# Substitutions in a minibinder against a Chloroflexota transcriptional repressor

The target was a transcriptional repressor from Chloroflexota.

Target sequence: MDWQKLLTQAGFRISKPRKQVMQLLESTQTPQTALAIYQQLRAQGARLSLVSVYRTLELFVSLGLISMVYEPEGSLGYVPASAGHHHYILCQVCHRAVEFAGTEDLAGLIYQVENQTQFLVSDHLLQFFGVCPKCQNKSKESA

Starting binder sequence: SDVERKLEEIFDKYPGNPERQKEAVLEEFLERVRRGASREELEEFIRDYARFTGDPYSALVRRMREIARNL

Co-folded model of the target and the binder:
């Protein structure tokens, strides 16, 4: 479990609430909000506060263990993240989030943006929306 | 904080009913306006709600921001 090693190396304990939050995130394929995680854990009998769920998510984001993903309507949810530079594509039909490696070559676009605006580009956000293979096949299968 | 505890109370009171949760959140926000909460205090309320729900651009968040802006 890479996340437990990374958490311990950063000086944090593998507490029960932290394990519960990560296990829930690992069990889903769709982005989850702090409230959704809290409500699901409460339904499973966990005794933790909404604030502690949110604090755990903040810690996991800061350590690169999870990422935030946008839904089409602009809301944000959390997903487990691989180490390194990565981005996500979200299926607009089933809302499954799929990670892909962030080795994109944006040098040409960055050069154009810097020339047009005279800004120095320091960072970017990239996410795609699309239709996953299962949902593409679903639309082809008619009764 | 007092905002965080109140929001948790609302979410717990109406489990599985997001429309009732939104109504209660708006009622609590407006009560804080009526009691003279500052713009900064109201913005903190909005921020905490948005963080917990992941919904910084919902109709409710937009409405609360507009009310706070016009104080």
């Amino acid at each position: 479990m890479d996340w437990q090693k990374l958490l311990t190396q950063a000086g944090f304990r593998i507490s029960k609430p932290r394990k519960q939050v990560m296990q829930l995130l690992e069990s889903t394929q769709t982005p989850q909000t702090a409230l959704a995680i809290y409500q699901q854990l409460r339904a499973q009998g966990a005794r933790l506060s909404l604030v502690s769920v949110y604090r755990t998510l903040e810690l996991f984001v800061s350590l690169g263990l999870i990422s935030m993903v946008y839904e089409p309507e602009g809301s944000l949810g959390y997903v487990p993240a691989s180490a390194g530079h990565h981005h996500y594509i979200l299926c607009q039909v089933c809302h499954r989030a799929v990670e892909f490696a962030g080795t994109e070559d944006l040098a040409g676009l960055i050069y154009q943006v810097e020339n047009q605006t005279q800004f120095l580009v320091s960072d970017h956000l990239l996410q795609f929306f699309g239709v996953c293979p299962k949902c593409q096949n679903k639309s082809k299968e008619s009764a | 904080s007092d905002v965080e505890r109140k929001l948790e109370e609302i979410f717990d009171k109406y489990p599985g009913n997001p429309e009732r949760q939104k109504e209660a959140v708006l009622e609590e926000f407006l009560e804080r306006v009526r009691r003279g909460a500052s713009r900064e205090e109201l913005e903190e309320f909005i921020r905490d709600y948005a963080r917990f729900t992941g919904d910084p651009y919902s109709a409710l968040v937009r409405r609360m921001r507009e009310i706070a802006r016009n104080l």

All structures and effects on binding were computed, and none was measured experimentally.

## 1. E8Q

The substitution E8Q, in the binder's first helix, left predicted binding essentially unchanged, and the starting design remained the parent sequence. Binder E8 lay against target Y38, S49 and L50 and formed a hydrogen bond with the L50 backbone. Glutamine preserved these contacts and added a hydrogen bond to Y38, without evident benefit. Shape and hydrogen bonding therefore seemed to matter more here than negative charge.

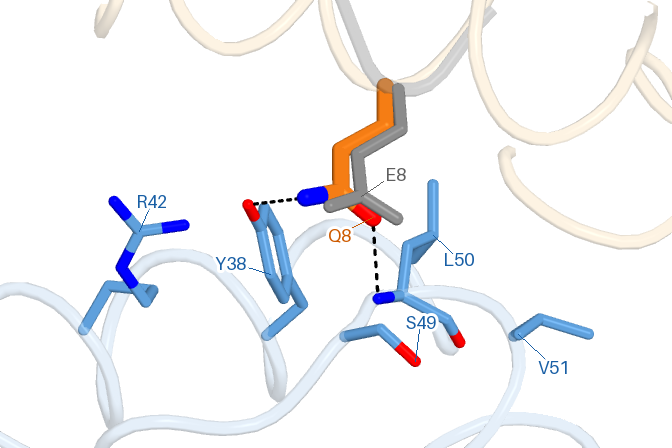
Binder substitution E8Q, with the old side chain in gray, the new one in orange, and target Y38, R42, S49, L50 and V51 in blue. Here and below, any dashes link polar atoms that lie close in one sampled model; the text follows the consensus of the predictions, so the two can differ.

## 2. D12E

D12E, one turn further along helix 1, was predicted to diminish binding and was not kept. Binder D12 made a salt bridge with target R42 and both contacted and hydrogen-bonded to target Y38. Glutamate retained the Y38 interactions but lost the salt bridge. Because the charge was the same, the extra methylene group probably moved the carboxylate out of position.

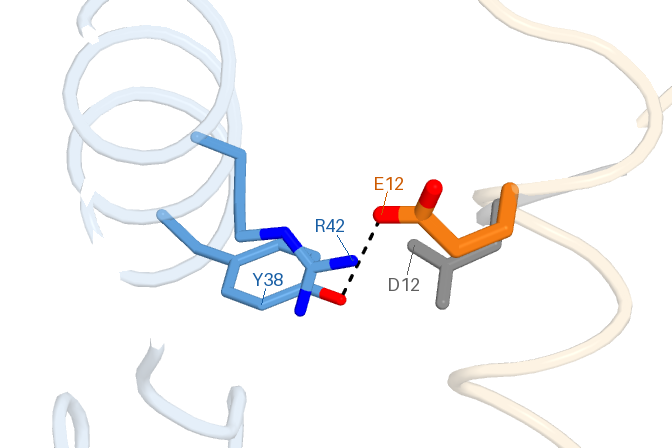
Binder substitution D12E beside target Y38 and R42.

## 3. F52L

In helix 3, F52L sharply diminished predicted binding and was discarded. The ring of binder F52 rested on target L50 and Y54, while its backbone hydrogen-bonded to that of target L35. The leucine variant could not be placed reliably on the target. Leucine is also hydrophobic, but its smaller, branched side chain may have been a poor replacement for a flat aromatic surface.

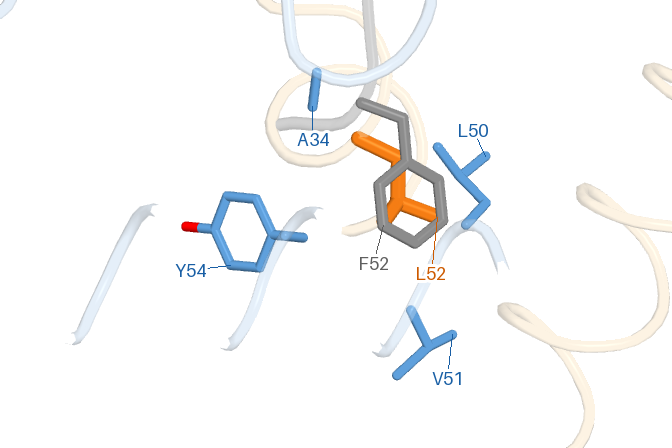
Binder substitution F52L with target A34, L50, V51 and Y54.

## 4. Q21Y+G54F

The combination Q21Y+G54F was predicted to diminish binding greatly, so the parent sequence was retained. Binder Q21, in helix 2, had only grazed target L35 and Q39, whereas binder G54, in the loop after helix 3, shared a backbone hydrogen bond with target L76. No dependable bound arrangement emerged for the variant. Glycine's small size and flexibility may have let the loop approach the target strand, but the two substitutions were not separated and either could have been responsible.

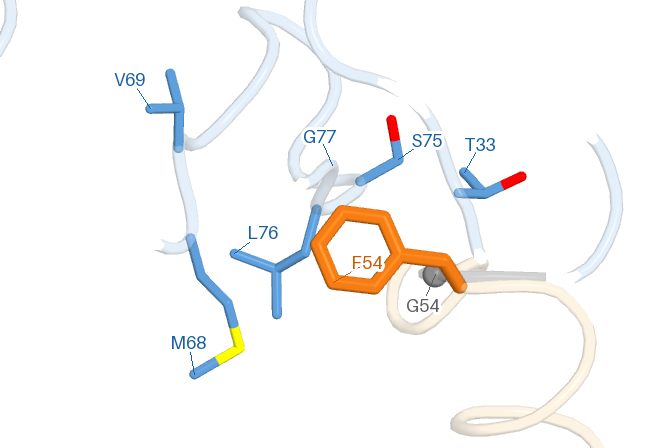
G54F, with the variant superimposed on the parent's pose, near target T33, M68, V69, S75, L76 and G77.

## 5. T53L

Predicted binding was also much diminished by T53L, at the end of helix 3, and the substitution was dropped. Binder T53 made only marginal contact with target T33 and L35, yet with leucine the binding mode became uncertain. Those light contacts did not explain so large an effect, although added bulk might have disturbed the backbone hydrogen bonds of neighboring binder F52 and G54.

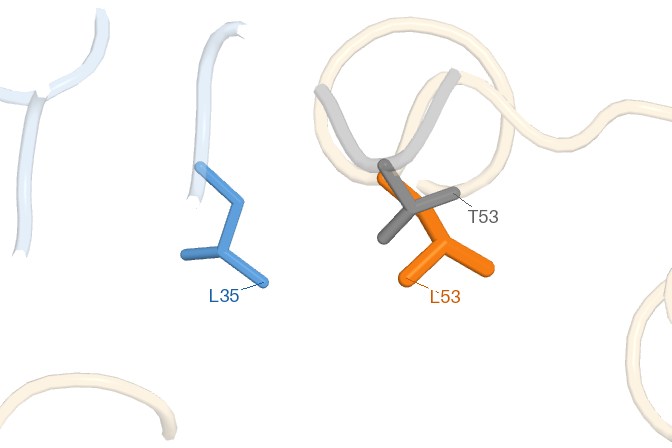
Binder substitution T53L next to target L35.

## 6. D55Q

D55Q, in the loop after helix 3, was predicted to boost binding and entered the parent sequence. Both the old and new side chains merely brushed target S75, so the contacts offered no explanation. Removal of a negative charge or a change in the loop's conformational preferences may have contributed.

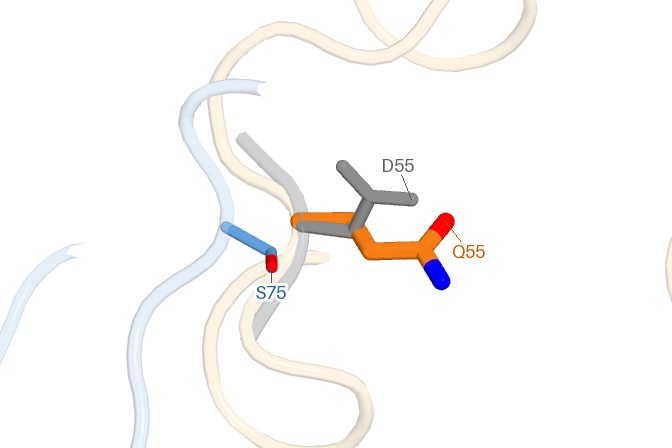
Binder substitution D55Q next to target S75.

## 7. E8Y

Introducing E8Y severely diminished predicted binding, and the variant was set aside. In the parent carrying D55Q, binder E8 sat against target Y38, S49 and L50, with hydrogen bonds to Y38 and the L50 backbone. Tyrosine gave no trustworthy model of the complex. Given the earlier tolerance of glutamine, this site appeared to accept a slender polar side chain more readily than a bulky ring.

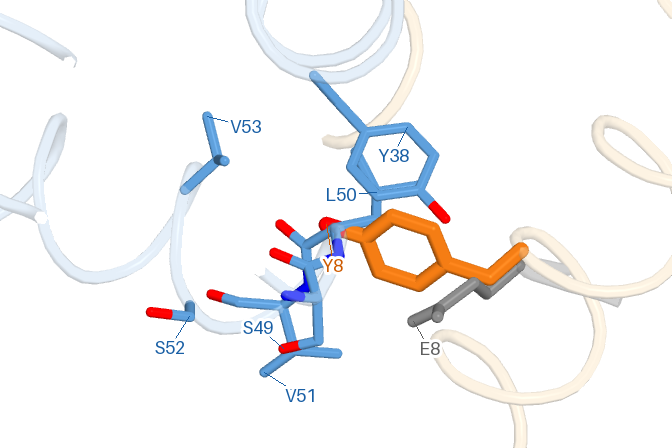
E8Y, with the variant superimposed on the parent's pose, near target Y38, S49, L50, V51, S52 and V53.

## 8. F52L

F52L, now tested alongside D55Q, was again predicted to diminish binding greatly and was not adopted. The parent's contacts between binder F52 and target L35, L50 and Y54 gave way to a poorly defined complex. The favorable loop substitution evidently could not compensate for loss of the ring.

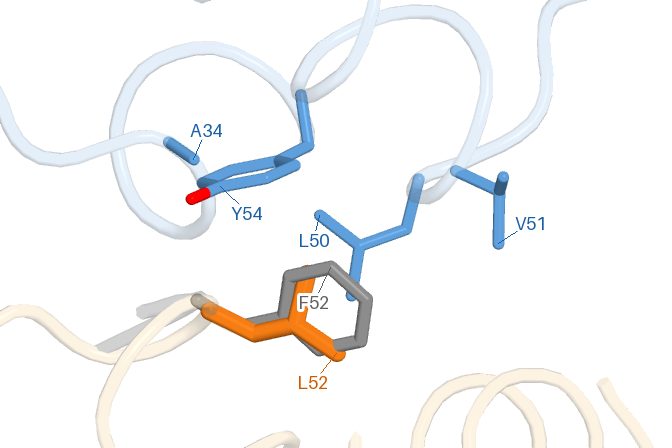
F52L in the binder carrying D55Q, with target A34, L50, V51 and Y54.

## 9. F52S

With F52S, predicted binding was heavily diminished, and phenylalanine was kept. The variant had no reliable position on the target. Serine could in principle make the same backbone hydrogen bond to target L35, but its short, polar side chain would probably leave target L50 and Y54 largely uncovered.

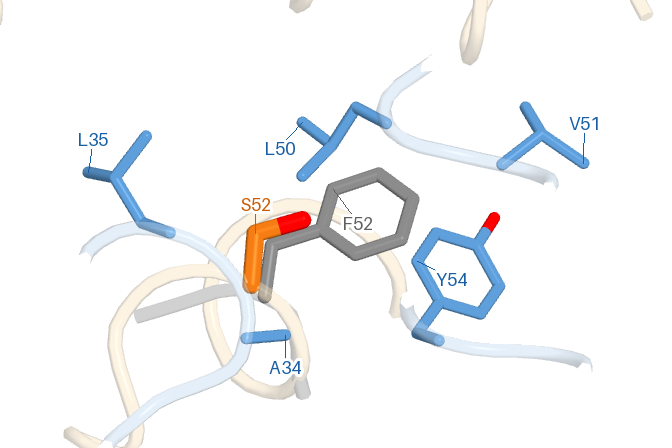
Binder substitution F52S with target A34, L35, L50, V51 and Y54.

## 10. F52N

F52N was likewise predicted to diminish binding sharply, leaving the parent sequence unaltered. Again, the bound orientation was unresolved. Asparagine has a planar amide, but this small polar group was presumably ill suited to the nonpolar surfaces of target L50 and Y54 that phenylalanine had covered.

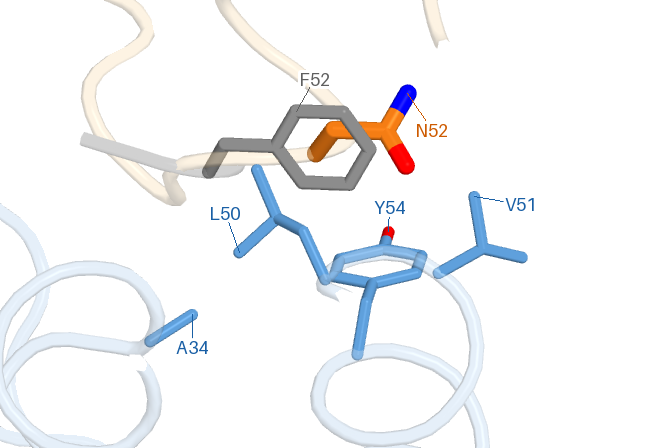
Binder substitution F52N with target A34, L50, V51 and Y54.

## 11. P15I

P15I, in the loop between helices 1 and 2, boosted predicted binding and was carried forward with D55Q. Binder P15 had no persistent contact with the target, whereas isoleucine lay against target Q39. The methylene groups of a glutamine can support a hydrophobic neighbor, so the gain plausibly came from extending the interface. Release of proline's backbone constraint may also have helped.

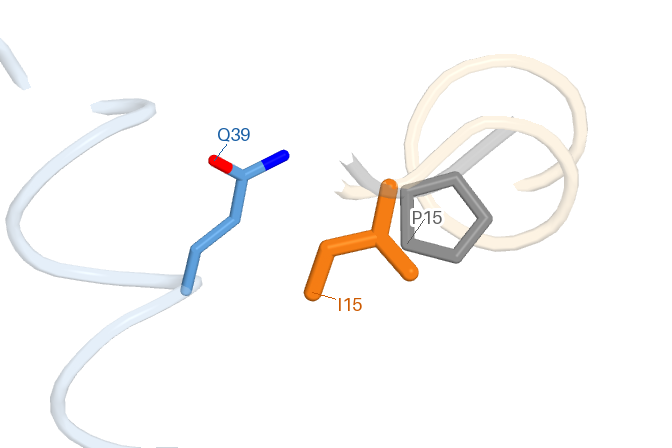
Binder substitution P15I beside target Q39.

## 12. E23Q+L26A

Together, E23Q+L26A in helix 2 were predicted to boost binding, and both joined the parent sequence. Neither position contacted the target consistently before or after the change, but binder P56 gained a contact with target G74. Removing a charge and shortening a hydrophobic side chain might have subtly adjusted the binder's fold. The effect appeared indirect and could not be assigned to either substitution alone.

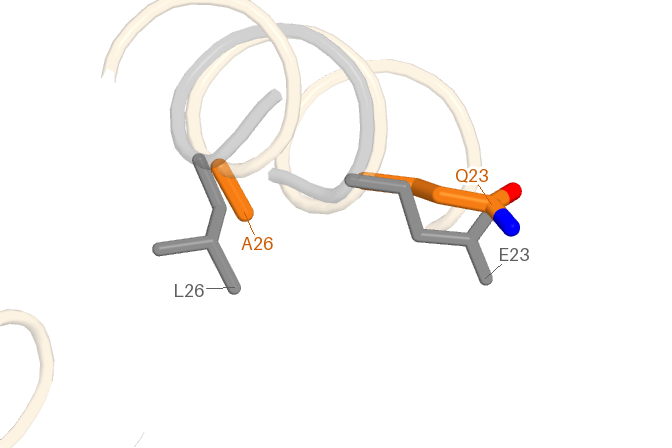
Binder substitutions E23Q+L26A, with no target residue near enough to be drawn.

## 13. F52W

F52W was predicted to diminish binding greatly and was rejected. Tryptophan kept the backbone hydrogen bond to target L35 and the contacts with L50 and Y54, and it also reached target V51. Elsewhere, binder F11 gained a backbone hydrogen bond to target Q39. These contacts did not account for the loss. The larger ring may have fitted awkwardly, which, with the smaller replacements, suggested a site closely matched to phenylalanine.

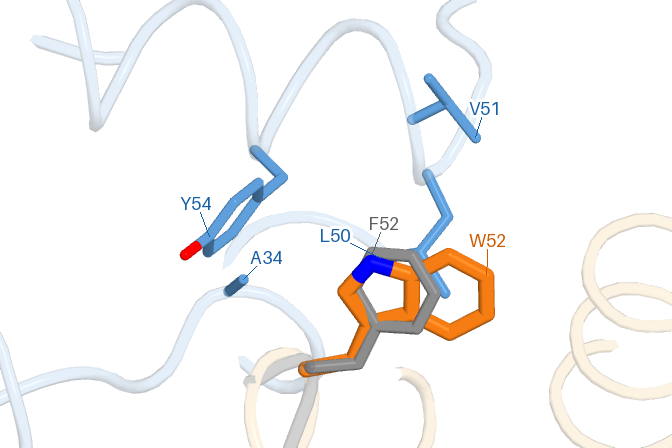
Binder substitution F52W with target A34, L50, V51 and Y54.

## 14. Q21L

Q21L made no appreciable difference to predicted binding and was not retained. Where binder Q21 had skimmed target L35 and Q39, leucine settled against L35, as did binder T53. Binder F11 gained contact with target Y38 and a backbone hydrogen bond to Q39, but binder E8 and D12 both lost their hydrogen bonds to Y38. The gains and losses may have offset each other.

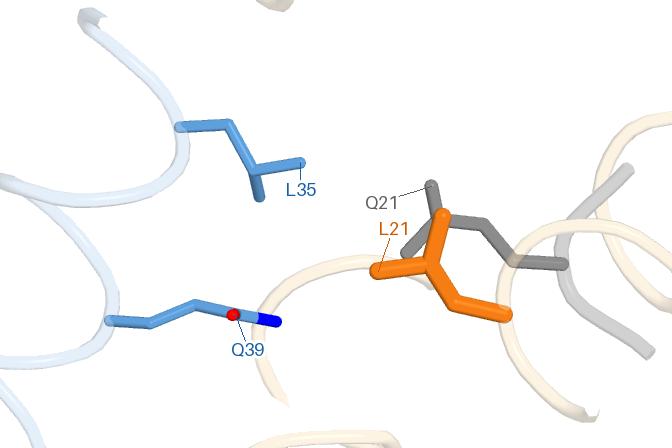
Binder substitution Q21L beside target L35 and Q39.

## 15. Q21I+F52I

The double substitution Q21I+F52I strongly diminished predicted binding, and neither change was kept. The complex could no longer be modeled with confidence. F52I was the likelier cause, because it removed the ring from target L50 and Y54, and the lightly engaged binder position 21 had tolerated leucine. A contribution from Q21I could not be excluded.

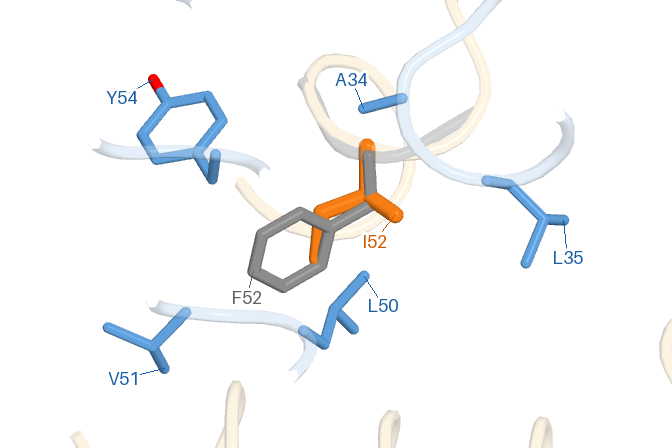
Binder substitution F52I with target A34, L35, L50, V51 and Y54.

## 16. P56N

Predicted binding stayed about the same with P56N, in the loop after helix 3, so proline remained. Binder P56 rested against target G74, whereas asparagine made only glancing contact. This tolerance suggested that the G74 contact contributed little, and argued against it as the main reason for the gain from E23Q+L26A.

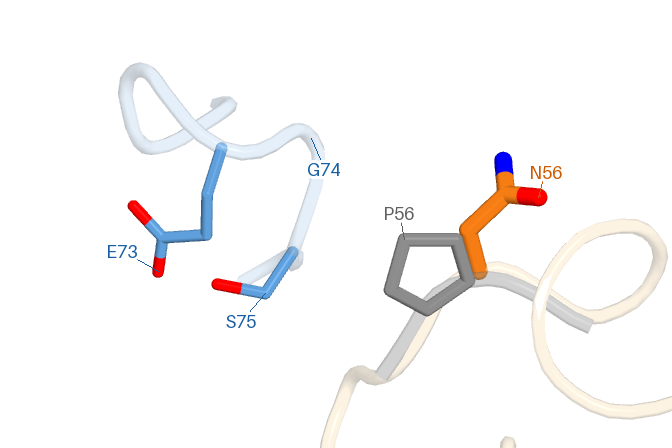
Binder substitution P56N near target E73, G74 and S75.

## Final design and predicted preferences of the target

The best design was variant 12, which carried P15I+E23Q+L26A+D55Q. These substitutions together were predicted to boost binding greatly over the starting design, and the interface was modeled with confidence.

Final binder sequence: SDVERKLEEIFDKYIGNPERQKQAVAEEFLERVRRGASREELEEFIRDYARFTGQPYSALVRRMREIARNL

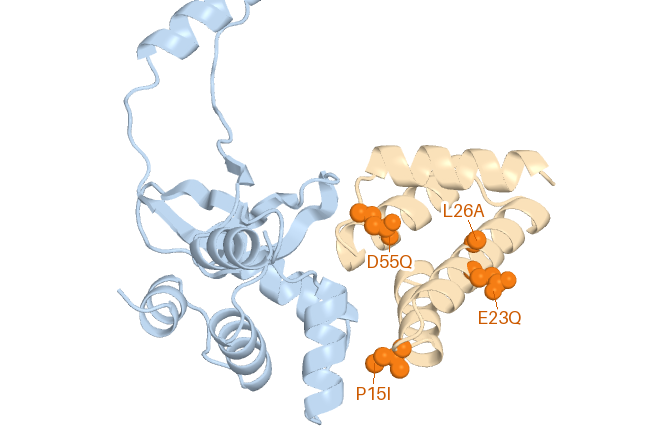
The final complex, with the target in pale blue, the binder in pale orange, and the side chains of P15I+E23Q+L26A+D55Q as orange spheres.

The predictions most clearly favored phenylalanine at binder position 52, covering target L50 and Y54, with its backbone bonded to target L35. Smaller, polar and larger aromatic replacements all fared far worse. Nearby, binder R51 lay against target Y54, and binder G54 bonded to the backbone of target L76. Keeping binder T53 and G54 was favored over adding bulk, although the evidence for G54 came only from a double substitution.

On helix 1, the predictions favored glutamate or glutamine over tyrosine at position 8, where the side chain reached the backbone of target L50. At position 12 they favored aspartate, which engaged both target Y38 and R42, over the longer glutamate. Binder E4 contacted target V51 and binder F11 contacted target L35 and L50, but neither was varied.

The predicted gains came from outside this core: isoleucine at binder position 15 against target Q39, glutamine at 55, and the pair E23Q+L26A. Extra contacts alone did not ensure improvement, as F52W and Q21L showed. Overall, the models favored preserving the central aromatic fit and hydrogen-bond geometry while refining the surrounding loops and supporting helix.